# Designing a nanobody against a DUF427 domain-containing protein

The target is a DUF427 domain-containing protein, or possibly one domain of it: MPKAIWNGAVLAESDRTVVVENNHYFPADTINKEYFTDSNTHTTCPWKGVASYYSIEVDGQINKDAAWYYPSTKEKAKNIEGYVAFWKGVKVEA

The starting nanobody, numbered sequentially along its chain: QVQLVESGGGSVQAGGSLRLSCAASGRTSIIRSMAWFRQAPGKERENVAVIILSDGSTYYAESVKGRFTISRDNAKNTVYLQMNSLKPEDTAVYYCAADRLSGWILIYPENADYWGQGTQVTVSS

Predicted complex (target, then binder):
Amino acid sequence: MPKAIWNGAVLAESDRTVVVENNHYFPADTINKEYFTDSNTHTTCPWKGVASYYSIEVDGQINKDAAWYYPSTKEKAKNIEGYVAFWKGVKVEA
Amino acid sequence: QVQLVESGGGSVQAGGSLRLSCAASGRTSIIRSMAWFRQAPGKERENVAVIILSDGSTYYAESVKGRFTISRDNAKNTVYLQMNSLKPEDTAVYYCAADRLSGWILIYPENADYWGQGTQVTVSS
């Protein structure tokens, strides 16, 4: 079962992840929201749409913009709309 | 503490329209997303729509797409639900909800930090 781990905390765990471009996208209901804060960072993917970001905080340590999601995807990425993916040292164990 | 107050519910014939309002008060600066849910008698509360307050991104349940529109007025700390082409199956108590995170976690009622009291919508055939 895929899980996302950073600084000793499980940020998300699900067997319903979708893999796109070698990233596990976790359903929004599977995150442990106590570790997440909003970020004002946005990036644009030509075929997925505009990504929004969360920062991760564990035990007072902050990993800025370590998670992203697409709140409104383009057609080819509808299967991950609202799903959350991780980078910047967040380990995803399959 | 955040308080949410819904208004605009009522009775309407099928095919009609209603506009619901949800006014937030208190510590509204911590709210990042808001949503409408509904609950019909004998059924579980279900998501209708979500809006992310910072950029206006929206999500709609499939059963209401193309008929309902969620919108916001951040200056008034208020969100709206414009309900067009109403059907008898839209009859329910409609609830406003709010959360401290943006994103689609507010699709799920267990993720809501704050709830309003609900407003009745009745659609007669």
């Amino acid at each position: 079962m895929p899980k996302a781990i950073w600084n000793g905390a499980v940020l998300a765990e699900s067997d319903r992840t979708v893999v796109v471009e070698n990233n596990h996208y976790f359903p929004a209901d599977t995150i442990n929201k106590e570790y997440f804060t909003d970020s004002n960072t946005h990036t644009t993917c030509p075929w997925k749409g505009v990504a929004s970001y969360y920062s991760i905080e564990v035990d007072g340590q902050i990993n800025k913009d370590a998670a992203w999601y697409y709140p409104s995807t383009k057609e080819k990425a509808k299967n991950i709309e609202g799903y959350v993916a991780f980078w910047k040292g967040v380990k995803v164990e399959a | 503490q955040v308080q949410l107050v819904e208004s605009g519910g009522g009775s309407v014939q099928a095919g009609g329209s209603l506009r619901l309002s949800c006014a937030a008060s208190g510590r509204t600066s911590i709210i990042r997303s808001m949503a409408w849910f509904r609950q019909a008698p004998g059924k579980e509360r279900e998501n209708v729509a979500v809006i992310i307050l910072s950029d206006g991104s929206t999500y709609y349940a499939e059963s209401v797409k193309g008929r309902f529109t969620i919108s916001r007025d951040n200056a008034k700390n208020t969100v709206y639900l414009q309900m067009n082409s109403l059907k008898p199956e839209d009859t329910a108590v409609y609830y406003c909800a709010a959360d401290r995170l943006s994103g689609w976690i507010l699709i799920y009622p267990e993720n809501a930090d704050y709830w309003g009291q609900g407003t009745q919508v009745t659609v007669s055939s």

Every structure and outcome here comes from prediction, and no affinity has been measured.

## Trial 1: G103P/D113Y

In the nanobody's CDR3 loop, Gly103 makes a backbone hydrogen bond to target Tyr69, and Asp113 forms a salt bridge with target Lys33. How do proline and tyrosine compare?

The calculation disfavors them and finds no reliable pose, so the starting design remains the incumbent, the best so far. Proline's restricted backbone or the missing negative charge could be responsible.

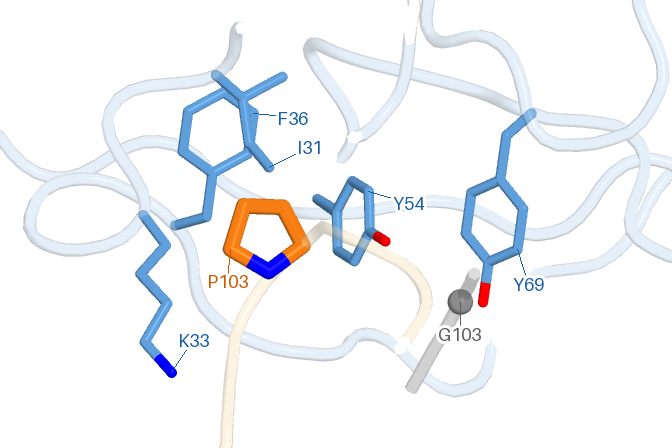
G103P on the earlier pose near target Tyr54 and Tyr69, with the old side chain gray, the new one orange and target residues blue. Only one of the repeated predictions is pictured each time, with dashes for its possible hydrogen bonds; some don't hold up in repeat predictions, and the text doesn't count them.

## Trial 2: L101T/I105R

Also in CDR3, Leu101 rests against target Lys33, Phe36 and Thr37, and Ile105 against target Ala28, Ile31 and Lys33. What happens when both turn polar?

The variant is predicted to bind worse, and its placement is uncertain. Both swaps probably sacrifice hydrophobic packing, and arginine may also repel target Lys33.

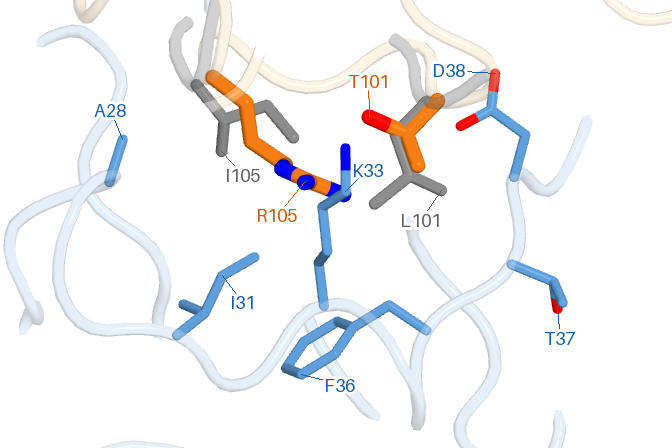
L101T/I105R on the earlier pose, with target Ile31, Lys33 and Phe36.

## Trial 3: G103F/I105M

What if phenylalanine replaces the glycine bonded to target Tyr69, and methionine the isoleucine beside target Ile31?

The modelled interaction gets weaker, with no dependable pose. Both newcomers are hydrophobic, but the ring may need room that glycine's position lacks.

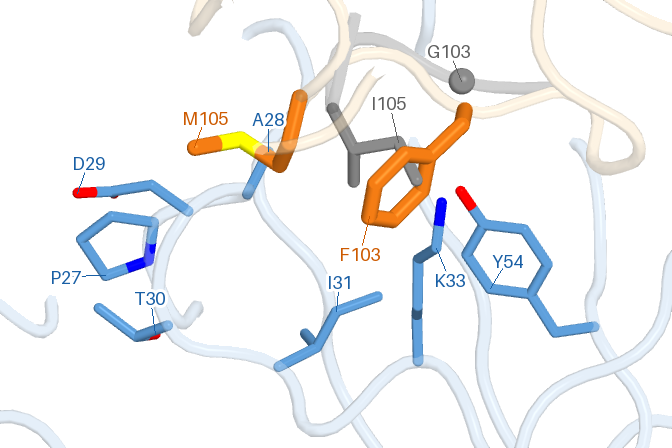
G103F/I105M on the earlier pose, with target Ala28, Ile31 and Tyr54.

## Trial 4: S57F/R100D/L101S

Ser57 in CDR2 grazes target Pro71, Arg100 in CDR3 grazes target Lys33 and Glu34, and Leu101 packs against target Phe36 and its neighbors. How does changing them together turn out?

This set is disfavored by the calculation, which cannot place it confidently. Losing leucine's packing is a plausible cause, though the swaps cannot be separated.

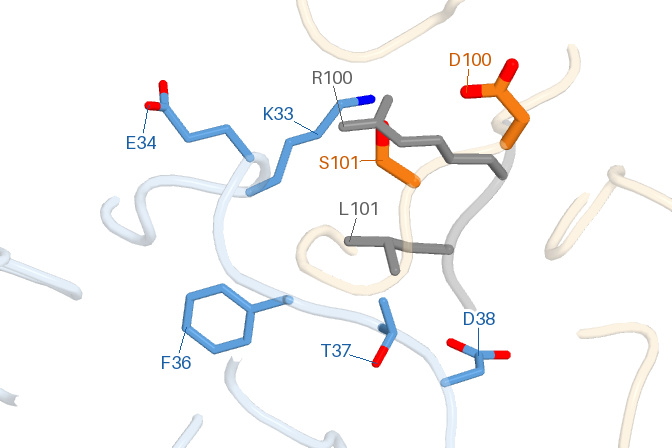
R100D/L101S on the earlier pose, with target Lys33, Glu34 and Phe36.

## Trial 5: S57D/I105G

Ser57 only brushes target Pro71, while Ile105 covers target Ala28, Ile31 and Lys33. What do an acid and a glycine do here?

Predicted binding is worse, and no convincing pose emerges. Glycine has no side chain to pack and may also loosen the loop.

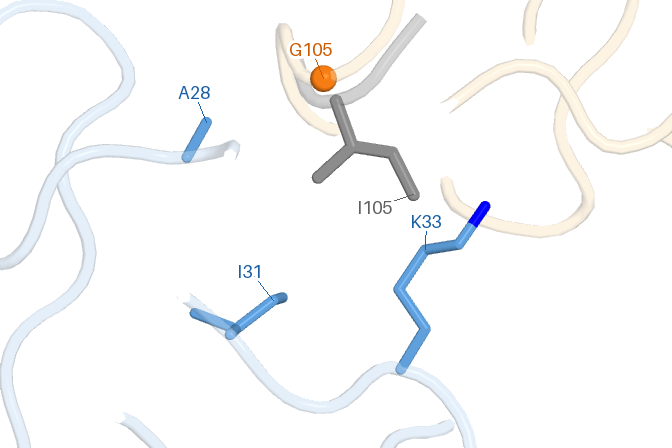
I105G beside target Ala28, Ile31 and Lys33.

## Trial 6: L101M/D113N

Leu101 packs on target Lys33, Phe36 and Thr37, and Asp113 pairs with that same lysine. How do their close chemical relatives fare?

The calculation disfavors the pair and leaves the pose unresolved. Asparagine keeps aspartate's shape without its charge, and flexible methionine may fit less snugly than leucine.

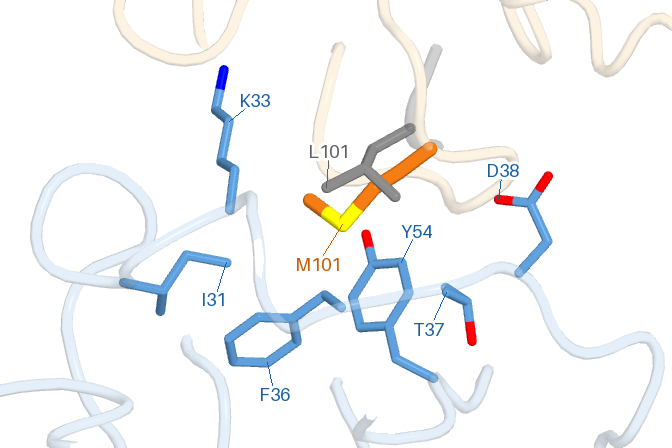
L101M beside target Lys33, Phe36 and Thr37.

## Trial 7: S102L/W104Y

In CDR3, Ser102 hydrogen-bonds to target Asp38 and, through the backbone, to target Asp38 and Tyr54. Trp104 lies against target Pro71 and Gly82 and bonds to the proline's backbone. What follows from leucine and tyrosine?

The modelled interaction weakens, without a trustworthy pose. Leucine lacks serine's hydroxyl, and tyrosine may not reproduce the broad indole's fit.

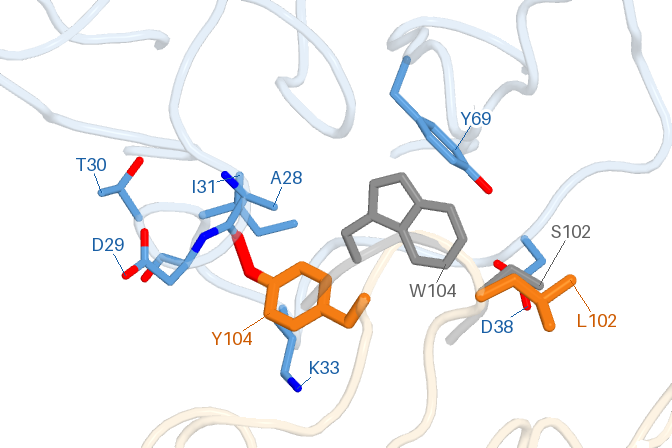
S102L/W104Y with target Lys33, Asp38 and Tyr69.

## Trial 8: R100I/G103V

Arg100 lightly touches target Lys33 and Glu34, and Gly103 bonds to target Tyr69. What is the effect of branched hydrophobic residues at both?

They are predicted to bind worse, and the pose is uncertain. Every replacement of Gly103 has now accompanied a loss, suggesting a need for glycine's small size or flexibility, although none was tested alone.

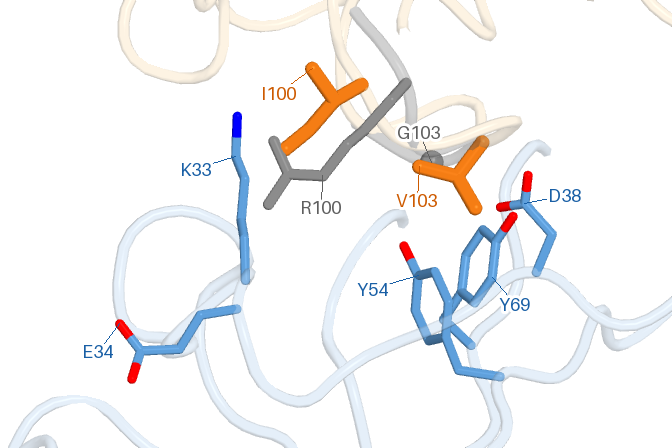
R100I/G103V with target Lys33, Glu34 and Tyr69.

## Trial 9: I105L/E110S/N111W

Within CDR3, Ile105 packs on target Ala28, Ile31 and Lys33, Glu110 has no lasting contact, and Asn111 makes a backbone hydrogen bond to target Lys33. How does the interface respond?

The calculation favors this variant, which becomes the incumbent. The pose shifts: Trp111 keeps the backbone bond and spreads over target Ala28, Ile31, Lys33, Phe36 and Tyr54. Leu105 moves to target Tyr54, Tyr69 and Gly82, and Ser110 meets target Asp29.

The nanobody's Trp104 takes over from Gly103 in bonding to target Tyr69, giving up its bond to target Pro71, while its Tyr108 bonds to the backbone of target Glu81. Broader hydrophobic coverage probably helps, as may removing an acid near target Asp29, but no swap can be credited alone.

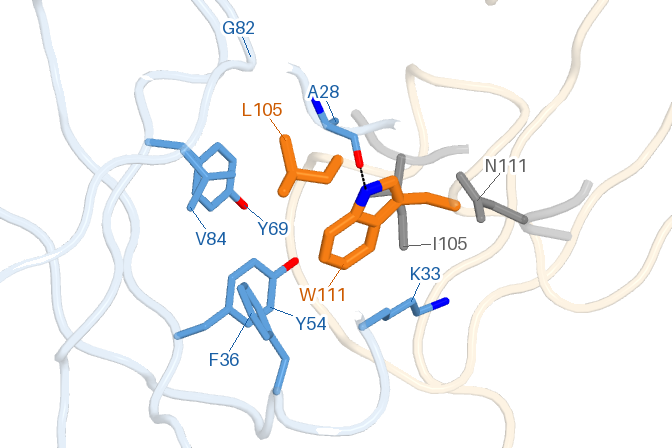
I105L/N111W with target Lys33, Phe36, Tyr54 and Tyr69.

## Trial 10: L101Y/W104F/D113N

Leu101 now reaches target Tyr54 as well as Lys33, Phe36 and Thr37. Trp104 sits on target Tyr69 and Pro71, and Asp113 still pairs with target Lys33. What do different rings and a neutral amide bring?

The modelled interaction gets much weaker, and no reliable pose is found. Crowding at 101, a smaller ring at 104 and the lost charge could each contribute.

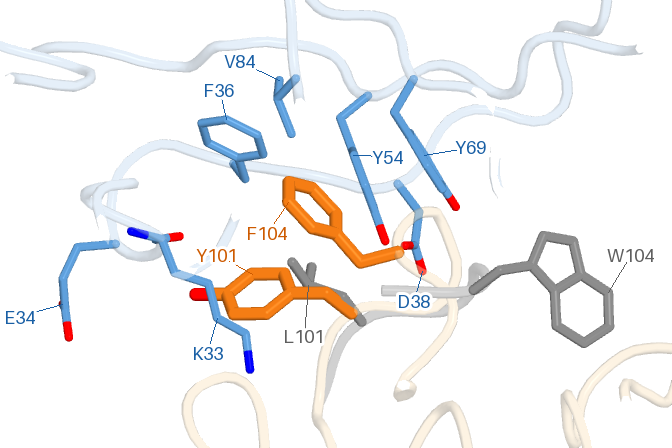
L101Y/W104F on the earlier pose, with target Phe36, Tyr54 and Tyr69.

## Trial 11: I30S/I107R

Ile30 in CDR1 makes no persistent contact, and Ile107 in CDR3 just reaches target Pro71. What comes of making them polar?

The variant is predicted to bind far better and takes over as incumbent. Arg107 forms a salt bridge with target Glu81 and a hydrogen bond to the backbone of target Pro71, while Ser30 stays out of contact. Elsewhere, the nanobody's Arg32 gains a salt bridge to target Asp38, and its Arg100 a bond to the backbone of target Phe36. Arginine's reach and charge at 107 are the likeliest explanation, though Ser30 may act indirectly.

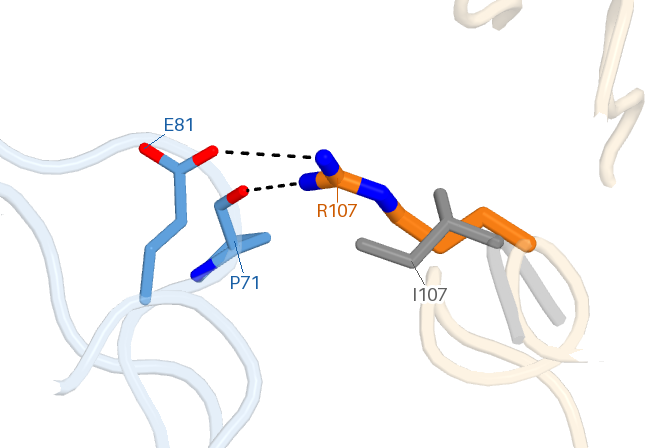
I107R with target Pro71 and Glu81.

## Trial 12: L105D/R107S

Leu105 packs on target Tyr54, Tyr69 and Gly82, and Arg107 engages target Pro71 and Glu81. How do shorter polar residues perform?

They are strongly disfavored by the calculation. The pose shifts, Asp105 only skims the surface around target Glu81, and Ser107 has no stable contact. Aspartate probably suits neither the aromatic patch nor the neighboring acid, and serine cannot replace the salt bridge.

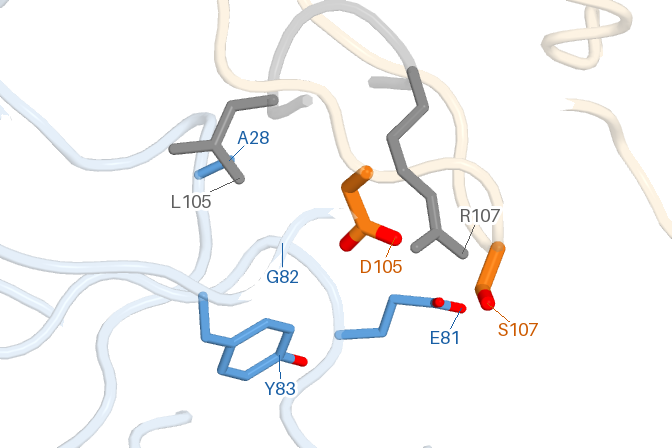
L105D/R107S near target Glu81 and Gly82, with the old binder laid onto the new pose.

## Trial 13: W104H/Y108R

Trp104 bonds to target Tyr69 through the backbone and rests on target Pro71. Tyr108, in CDR3, lies on target Ala28 and Gly82 and bonds to the backbone of target Glu81. How do histidine and arginine compare?

Predicted binding is much worse. His104 makes only glancing contact, and Arg108 holds nothing steadily. These shallow surfaces seem to suit large, flat rings.

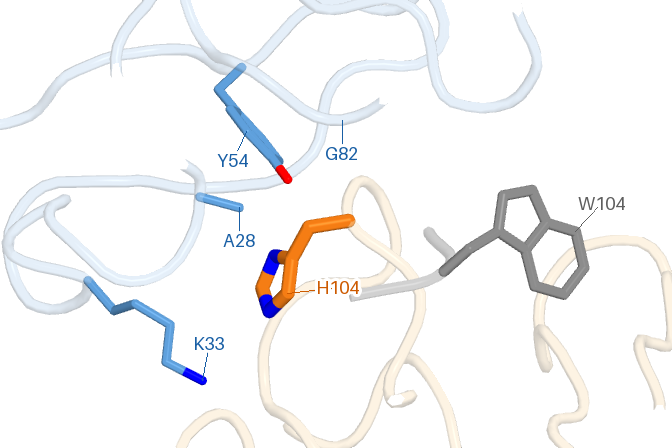
W104H near target Tyr54 and Gly82, with the old binder laid onto the new pose.

## Trial 14: R32H/L105S

Arg32 in CDR1 pairs with target Asp38, and Leu105 sits against target Tyr54, Tyr69 and Gly82. What happens when both shrink?

The modelled interaction weakens sharply. His32 retains a hydrogen bond to target Asp38, but Ser105 hardly reaches its patch, and the nanobody's Trp104 loses its bond to target Tyr69. Leucine may both fill that space and steady the surrounding loop.

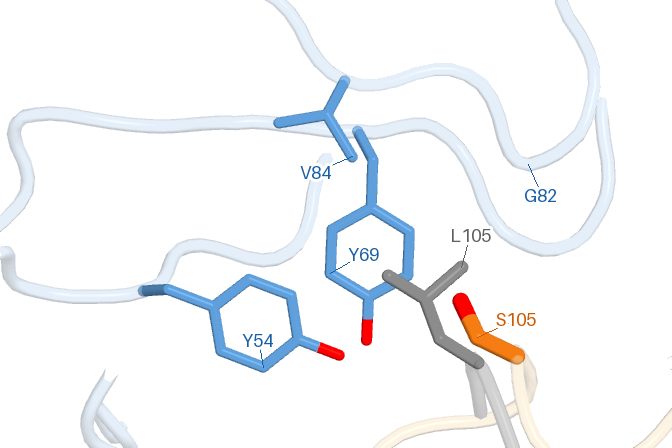
L105S with target Tyr54, Tyr69 and Gly82.

## Trial 15: D99L/L101N/S110D

In CDR3, Asp99 forms a salt bridge with target Lys33, Leu101 packs around target Phe36, and Ser110 touches target Asp29. What does redistributing charge and hydrophobicity do?

The calculation heavily disfavors it and settles on no clear pose. The swaps remove a partner for the lysine, make a packing residue polar and may set acid against acid.

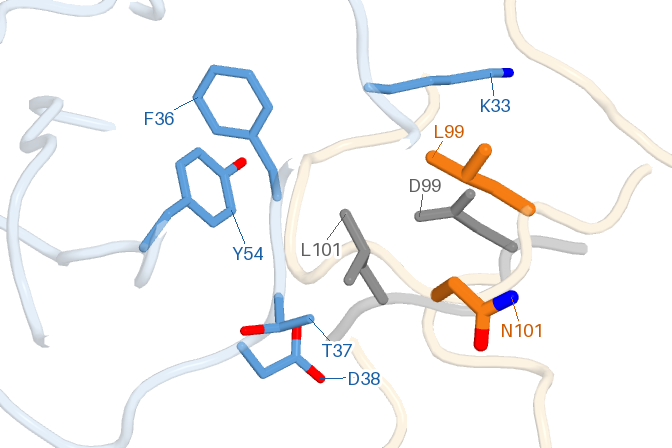
D99L/L101N with target Lys33, Phe36 and Tyr54.

## Trial 16: Y108M/S110L

Tyr108 spans target Ala28, Glu81 and Gly82, and Ser110 adjoins target Asp29. How do aliphatic side chains fare here?

This variant is predicted to bind far worse, with its placement in doubt. Methionine lacks tyrosine's ring and hydroxyl, and leucine may be an awkward neighbor for a carboxylate.

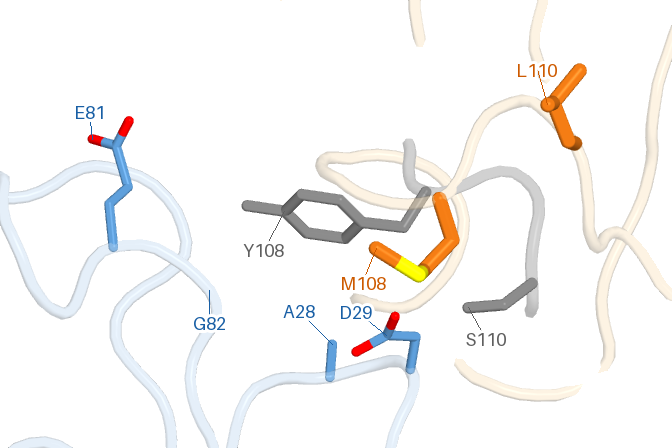
Y108M/S110L with target Ala28, Asp29, Glu81 and Gly82.

## Trial 17: S102T/L105F

Ser102 bonds to target Asp38 and Tyr54, and Leu105 packs on target Tyr54, Tyr69 and Gly82. What does extra bulk of similar chemistry do?

The modelled interaction gets weaker. Thr102 keeps serine's bonds, and Phe105 extends to target Ala28 and Val84. However, the nanobody's Arg32 loses its salt bridge, and its Trp104 and Arg107 lose their bonds to target Tyr69 and Pro71. The added bulk may push neighbors out of position.

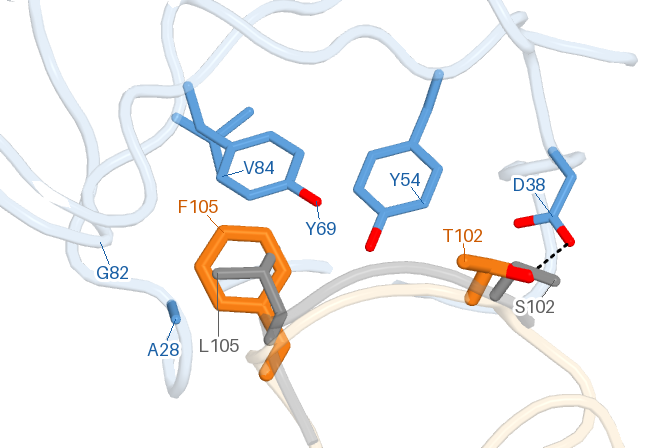
S102T/L105F with target Asp38, Tyr54, Tyr69 and Val84.

## Trial 18: S33A/I52Q

Neither the nanobody's Ser33, in CDR1, nor its Ile52, in CDR2, touches the target consistently. What is the effect of alanine and glutamine there?

The calculation strongly favors them, making this the new incumbent. Neither new residue makes steady contact, and the nanobody even loses Arg32's salt bridge and Trp111's contacts with target Ala28. The contacts do not explain the gain; better support for CDR3 is only a possibility.

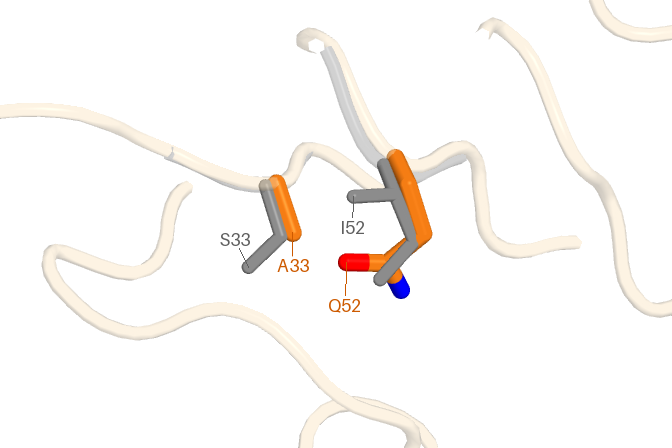
S33A/I52Q, with no target residue close enough to draw.

## Trial 19: R32N/R107H

Arg32 now merely brushes target Asp38, while Arg107 still engages target Pro71 and Glu81. What happens when both arginines are replaced?

Predicted binding gets far worse. Asn32 brushes target Asp38 much as before, but His107 makes no sustained contact. This points to position 107, where histidine probably lacks the necessary length and charge.

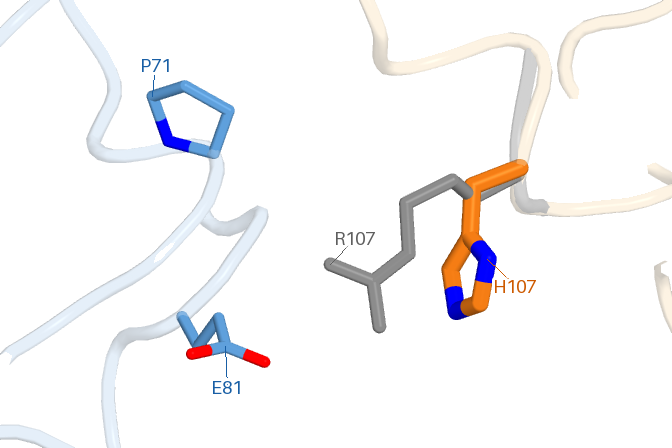
R107H with target Pro71 and Glu81.

## What the predictions favor

The best design comes from trial 18 and carries I30S/S33A/I52Q/I105L/I107R/E110S/N111W. It has a confidently modelled interface and is predicted to bind far better than the start.

Its sequence: QVQLVESGGGSVQAGGSLRLSCAASGRTSSIRAMAWFRQAPGKERENVAVIQLSDGSTYYAESVKGRFTISRDNAKNTVYLQMNSLKPEDTAVYYCAADRLSGWLLRYPSWADYWGQGTQVTVSS

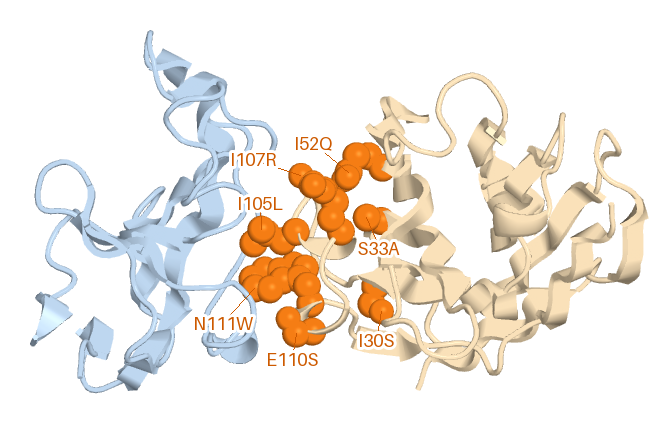
The final complex, with the target pale blue, the nanobody pale orange and side chains that differ from the start as orange spheres.

CDR3 carries the interface. The predictions favor hydrophobic packing at its center: Leu101 and Trp111 over target Lys33, Phe36 and Tyr54, and Leu105 against target Tyr69 and Gly82. Large rings suit the flanks, with Trp104 on target Pro71 and Tyr108 on target Ala28 and Gly82.

Around this core, they favor matched charges and small polar residues: Asp99 and Asp113 for target Lys33, Arg107 for target Glu81, Ser102 for target Asp38, and Ser110 beside target Asp29. Ser30, Ala33 and Gln52 in the nanobody accompany gains without steady target contact.

Because swaps always came in groups, lessons about single positions remain inferences. Still, the predictions argue against replacing the nanobody's Gly103 or Leu101, neutralizing its acids at 99 and 113, giving up its rings at 104 and 108, shortening Arg107, or putting anything polar or bulkier than leucine at 105.